# Side-chain requirements of a nanobody against an LCCL domain-containing protein

The target was an LCCL domain-containing protein from Rhodobacterales.

Target sequence: MQQTTKSWLATGLCLGVLSIATSGDALASDLPDCPIQFAARGDAEPFSTEPFDCHCTAEARNLRGGYAYGSGPYDGISNICMVALHAGATGKDGGDVHVIPGPGLESYTGTLANGVFSADWEWPSQFGAFDVVPYPGN

Starting nanobody, numbered sequentially along the chain: QVQLVESGGGLVQVGGSLRLSCVVSGSDFDNSLVGWYRQAPGKRREMVADILSTGKPFYAGSVKGRFTISRDNAKKTSYLQMNNVKPEDTGVYYCRLQGLSSYWGQGTQVTVSS

All structures and binding effects described here are model predictions, and none is an experimental finding.

## The face around the target's Phe127 and tryptophans

The first variant carried isoleucine in place of Phe58, a binder CDR2 residue that lay against the target's Ala39, Glu45, Phe47 and Phe127. Introduced into the starting design, which served as the baseline, the mutation produced no net change in predicted binding. Ile58 kept all of these partners except Ala39, and the binder's Ser53 gained a hydrogen bond to the backbone of the target's Arg64. An aromatic ring therefore seemed dispensable if a sizeable hydrophobic group remained. The baseline kept phenylalanine.

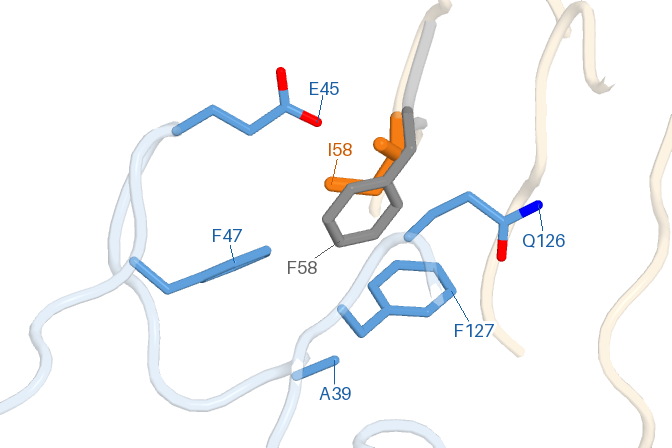
Isoleucine in place of Phe58 near the target's Ala39, Glu45, Phe47 and Phe127, with the old side chain gray, the new one orange and target residues blue. Here and below, any dashes link polar atoms that lie close in one sampled model; some don't hold up in repeat predictions, and the text doesn't count them.

In CDR3, leucine was placed at the binder's Arg96, which had rested on the target's Trp121 and Trp123. Against the target, this variant was predicted to perform far worse than the baseline, and it was discarded. No reliable binding arrangement emerged. Arginine can lay its flat, charged end against aromatic rings, and the shorter, neutral leucine probably could not substitute for it.

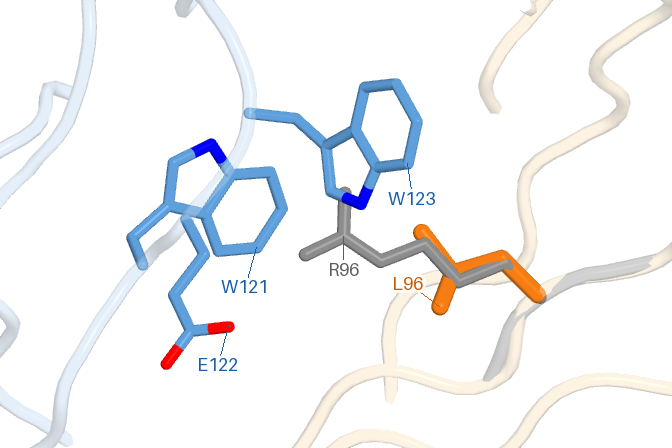
Leucine in place of Arg96, laid onto the earlier pose beside the target's Trp121, Glu122 and Trp123.

Valine was then tried in place of Leu33, a CDR1 residue in contact with the target's Ile77, Trp121 and Phe127. Following this mutation, the binder was expected to bind about as tightly as the baseline. Val33 only grazed Ile77 and Trp121, suggesting that close packing here contributed little. Leucine was retained.

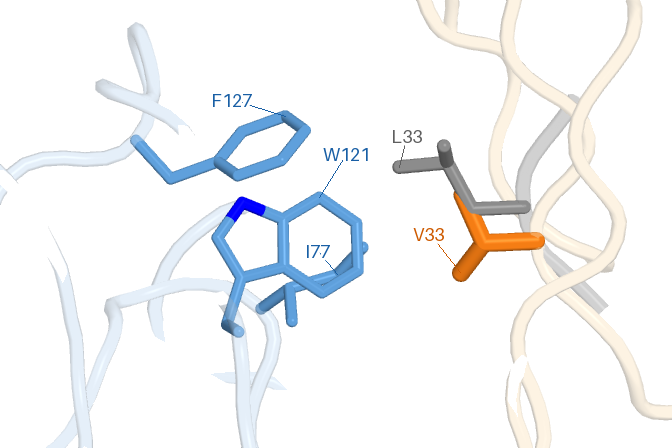
Valine in place of Leu33, with the target's Ile77, Trp121 and Phe127.

## CDR3 beside the target's Tyr67

The next variant had phenylalanine in place of Leu100, whose only target partner was Tyr67. According to the prediction, this made the binder better at holding the target. Phe100 preserved the Tyr67 contact and extended to Phe117, Ser118 and Ala119, so the broader ring probably covered surface that leucine had left exposed. This variant became the baseline.

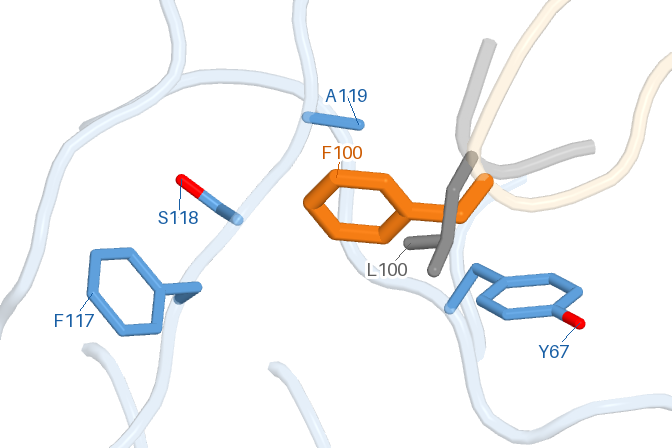
Phenylalanine in place of Leu100, with the target's Tyr67, Phe117, Ser118 and Ala119.

Proline was next put in place of Phe100, the ring spanning the target's Tyr67 and Phe117 to Ala119. In computed binding, the proline variant was impaired. Pro100 reached only Tyr67, which supported the inference that the wider coverage had been useful, although proline may also have constrained the loop. Phe100 stayed.

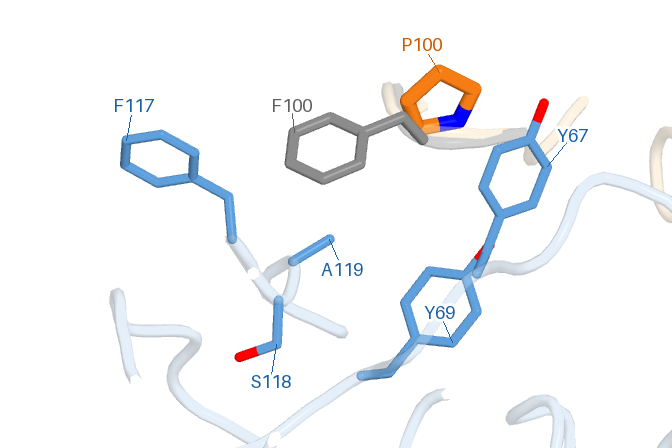
Proline in place of Phe100, with the target's Tyr67, Tyr69 and Phe117 to Ala119.

## CDR2 along the target's Ala39 and Ala40

Lysine was substituted for the binder's Leu52, which sat against the target's Ala39, Ala40 and Phe127. Introduced into the baseline, it produced a large loss in predicted binding and was not kept. The complex could not be modelled with confidence. A plausible reason was the cost of burying a charged amine among nonpolar side chains.

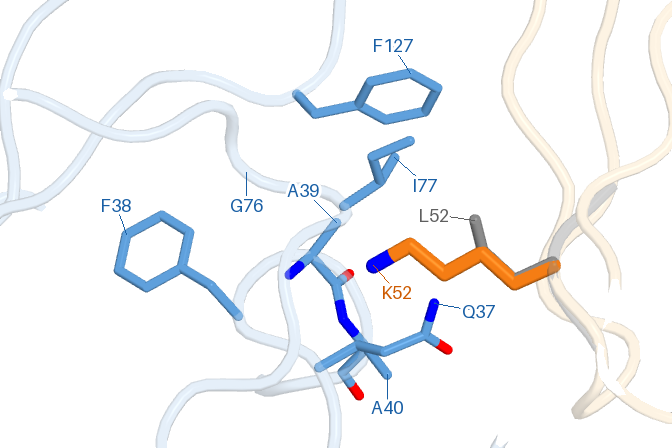
Lysine in place of Leu52, laid onto the earlier pose near the target's Ala39, Ala40, Ile77 and Phe127.

Another variant carried alanine in place of Phe58, the binder's contact with the target's Ala39, Glu45, Phe47 and Phe127. It was predicted to perform worse against the target than the baseline. Ala58 touched only the target's Gln126 and Phe127. The binder's Lys56 gained contact with Phe47, while its Leu33 lost Phe127. Since isoleucine had been tolerated, the deficit probably reflected missing hydrophobic bulk, and phenylalanine was again retained.

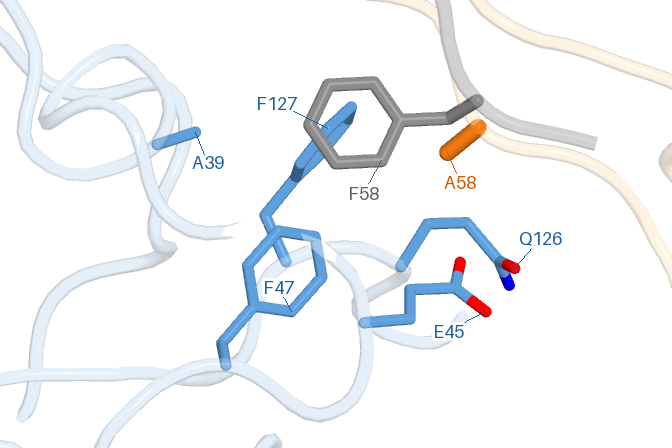
Alanine in place of Phe58, with the target's Ala39, Glu45, Phe47, Gln126 and Phe127.

Two CDR2 mutations were then combined, glutamate in place of Thr54 and glycine in place of Lys56. Thr54 had brushed the target's Gln37, Ala40 and Arg64, and Lys56 had donated a hydrogen bond to the backbone of its Ala39. Following these changes, the binder was expected to bind far less tightly, and both were dropped. No dependable pose was found. Glycine necessarily removed the side-chain hydrogen bond, but the effect of the added acid could not be separated from that loss.

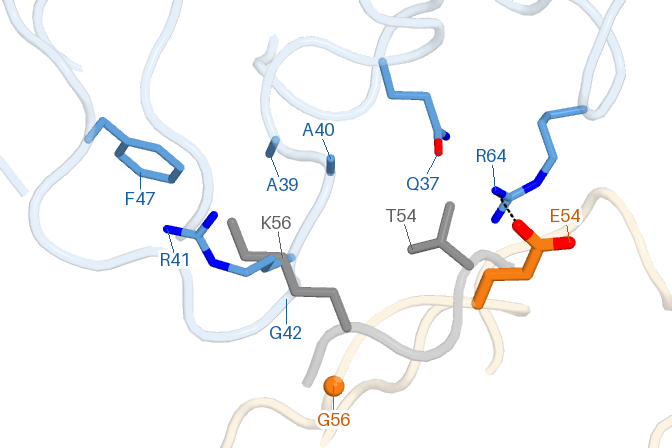
Glutamate in place of Thr54 and glycine in place of Lys56, with the target's Gln37, Ala39, Ala40 and Arg64.

## The loops facing the target's Tyr69 and Ala39

In CDR3, isoleucine was tried in place of Gln98, which lay against the target's Tyr69 and Trp121. According to the prediction, this made the binder much worse at holding the target, so the baseline stood. The variant had no convincing placement. Despite its aromatic neighbours, the position may have needed a longer, flexible side chain with a polar tip.

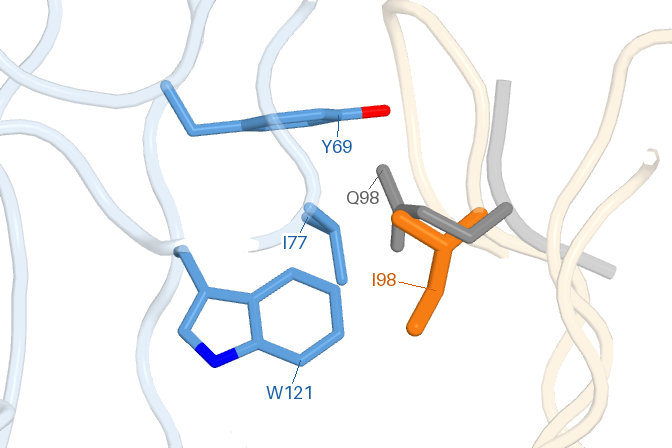
Isoleucine in place of Gln98, with the target's Tyr69, Ile77 and Trp121.

The following variant paired tyrosine in place of Lys56 with valine in place of Gly99. The lysine had bonded to the backbone of the target's Ala39, and the glycine's own backbone to the target's Tyr69. Predicted binding was severely impaired, and neither mutation was adopted. The resulting complex was too uncertain to interpret. Tyrosine may have failed to replace the lysine's hydrogen bond, or valine may have distorted a turn that relied on glycine.

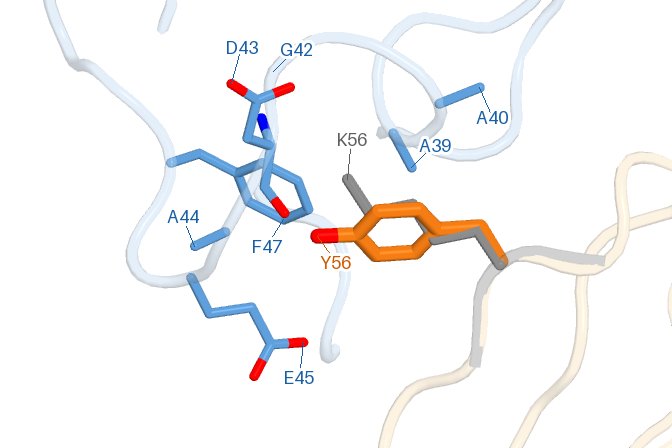
Tyrosine in place of Lys56, laid onto the earlier pose near the target's Ala39, Asp43, Glu45 and Phe47.

## The surroundings of the target's Ile77 and Phe127

Glutamate in place of Asp50 was tested together with phenylalanine in place of Leu52. Both original CDR2 residues touched the target's Phe127, and Leu52 also met Ala39 and Ala40. Introduced into the baseline, the pair produced a large loss in modelled binding and was set aside. No trustworthy pose remained. Both replacements were larger, which suggested crowding, though neither could be blamed individually.

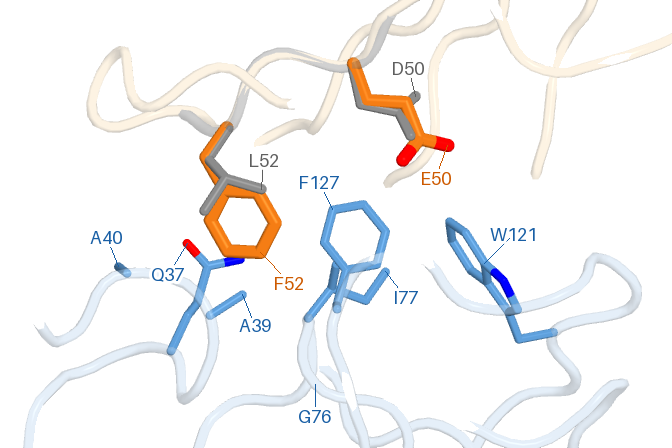
Glutamate in place of Asp50 and phenylalanine in place of Leu52, laid onto the earlier pose by the target's Ala39, Ala40, Ile77 and Phe127.

A related variant had phenylalanine in place of Leu33 and tyrosine in place of Leu52. In the baseline, Leu33 contacted the target's Ile77 and Phe127, and Leu52 its Ala39, Ala40 and Phe127. The variant was predicted to perform far worse against the target, and both leucines were kept. Its position on the target was again uncertain. Two added rings may have overfilled the space around Phe127, although one alone might have been responsible.

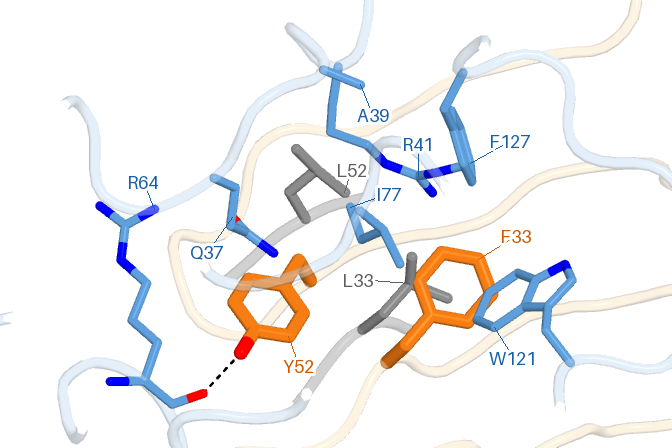
Phenylalanine in place of Leu33 and tyrosine in place of Leu52, with the target's Ala39, Ile77, Trp121 and Phe127.

## CDR3 beside the target's Trp121

Lysine was next placed at the binder's Gln98, the residue resting on the target's Tyr69 and Trp121. Following this mutation, the binder was expected to bind far more tightly. Lys98 maintained both aromatic contacts and added a hydrogen bond to the backbone of the target's Asp120. Its hydrocarbon stem probably supplied the packing while its amine reached a polar partner in an acidic stretch. The variant became the baseline, carrying Phe100 and Lys98.

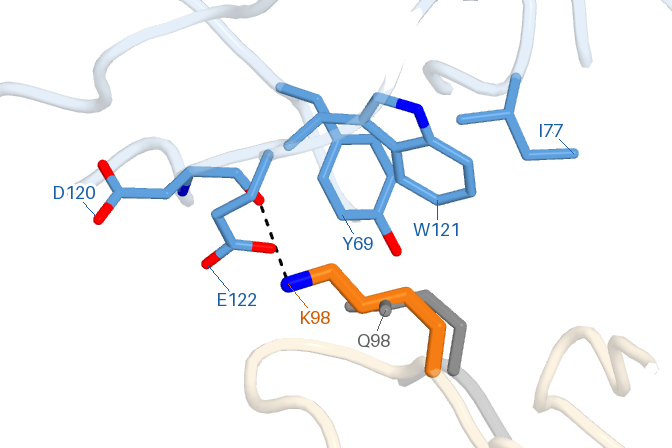
Lysine in place of Gln98, with the target's Tyr69, Asp120, Trp121 and Glu122.

Methionine was then tried in place of Lys98, which touched the target's Tyr69 and Trp121 and bonded to the Asp120 backbone. According to the prediction, this made the binder much worse at holding the target, and lysine stayed. No credible complex was obtained. Methionine is similarly long and flexible but lacks the amine. Together with the isoleucine result, this implied that a polar tip was needed and a positive one preferred.

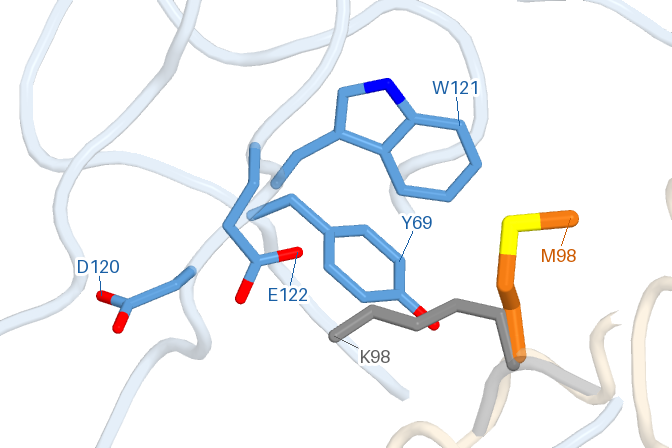
Methionine in place of Lys98, laid onto the earlier pose beside the target's Tyr69, Asp120, Trp121 and Glu122.

## CDR2 at the target's Arg64

Threonine in place of Ser53 was combined with asparagine in place of Thr54. The binder's Ser53 had lightly touched the target's Gln37 and Arg64, while Thr54 lay against Arg64. In predicted binding, this variant was improved, and it became the baseline. The backbone of Thr53 formed a hydrogen bond to Arg64, whereas Asn54 only skimmed Ala40 and Arg64. The pair may have settled the loop into a more favourable shape, but neither mutation was tested alone.

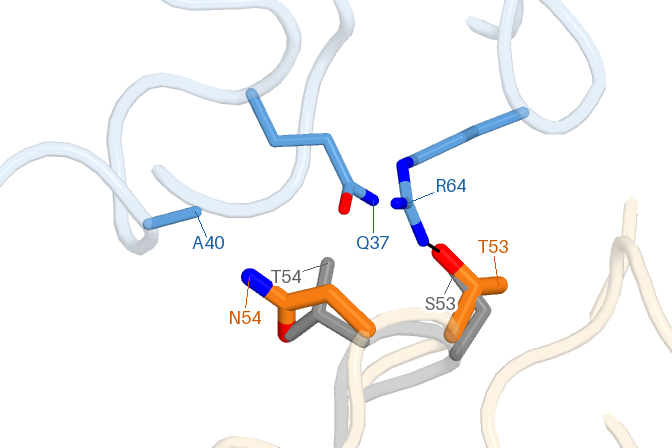
Threonine in place of Ser53 and asparagine in place of Thr54, with the target's Gln37, Ala40 and Arg64.

## Requirements of the target surface

The best design overall carried Thr53, Asn54, Lys98 and Phe100, and was predicted to bind far better than the starting nanobody. In its confidently modelled interface, the binder's Arg96 and Lys98 both formed salt bridges with the target's Glu122, to which Ser102 also made a hydrogen bond.

Final sequence: QVQLVESGGGLVQVGGSLRLSCVVSGSDFDNSLVGWYRQAPGKRREMVADILTNGKPFYAGSVKGRFTISRDNAKKTSYLQMNNVKPEDTGVYYCRLKGFSSYWGQGTQVTVSS

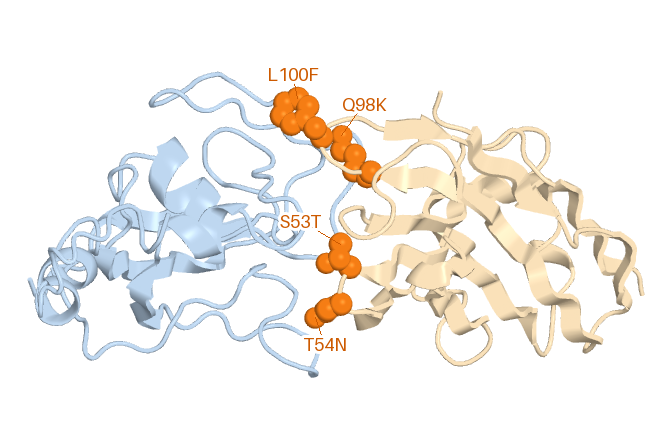
The whole final complex, with the target pale blue, the binder pale orange and side chains that differ from the start as orange spheres.

The predictions favoured a CDR3 with long, positive side chains at positions 96 and 98, facing the target's Trp121 and Glu122, and a broad aromatic ring at 100 to cover Tyr67 and Phe117 to Ala119. In CDR2 they favoured leucine at 52, substantial hydrophobic bulk at 58, and threonine and asparagine together at 53 and 54. Binder position 33 accepted leucine or valine.

The binder's Asp50, Lys56 and Gly99 appeared worth preserving, although each was changed only as part of a pair. Its framework residues Tyr37, Arg45 and Trp104 against the target's Trp123, and Lys64 paired with the target's Glu45, were present at both start and finish but went untested. The predictions argued against purely hydrophobic replacements at 96 or 98, a positive charge at 52, alanine at 58, proline at 100, and enlarging two side chains at once around the target's Phe127.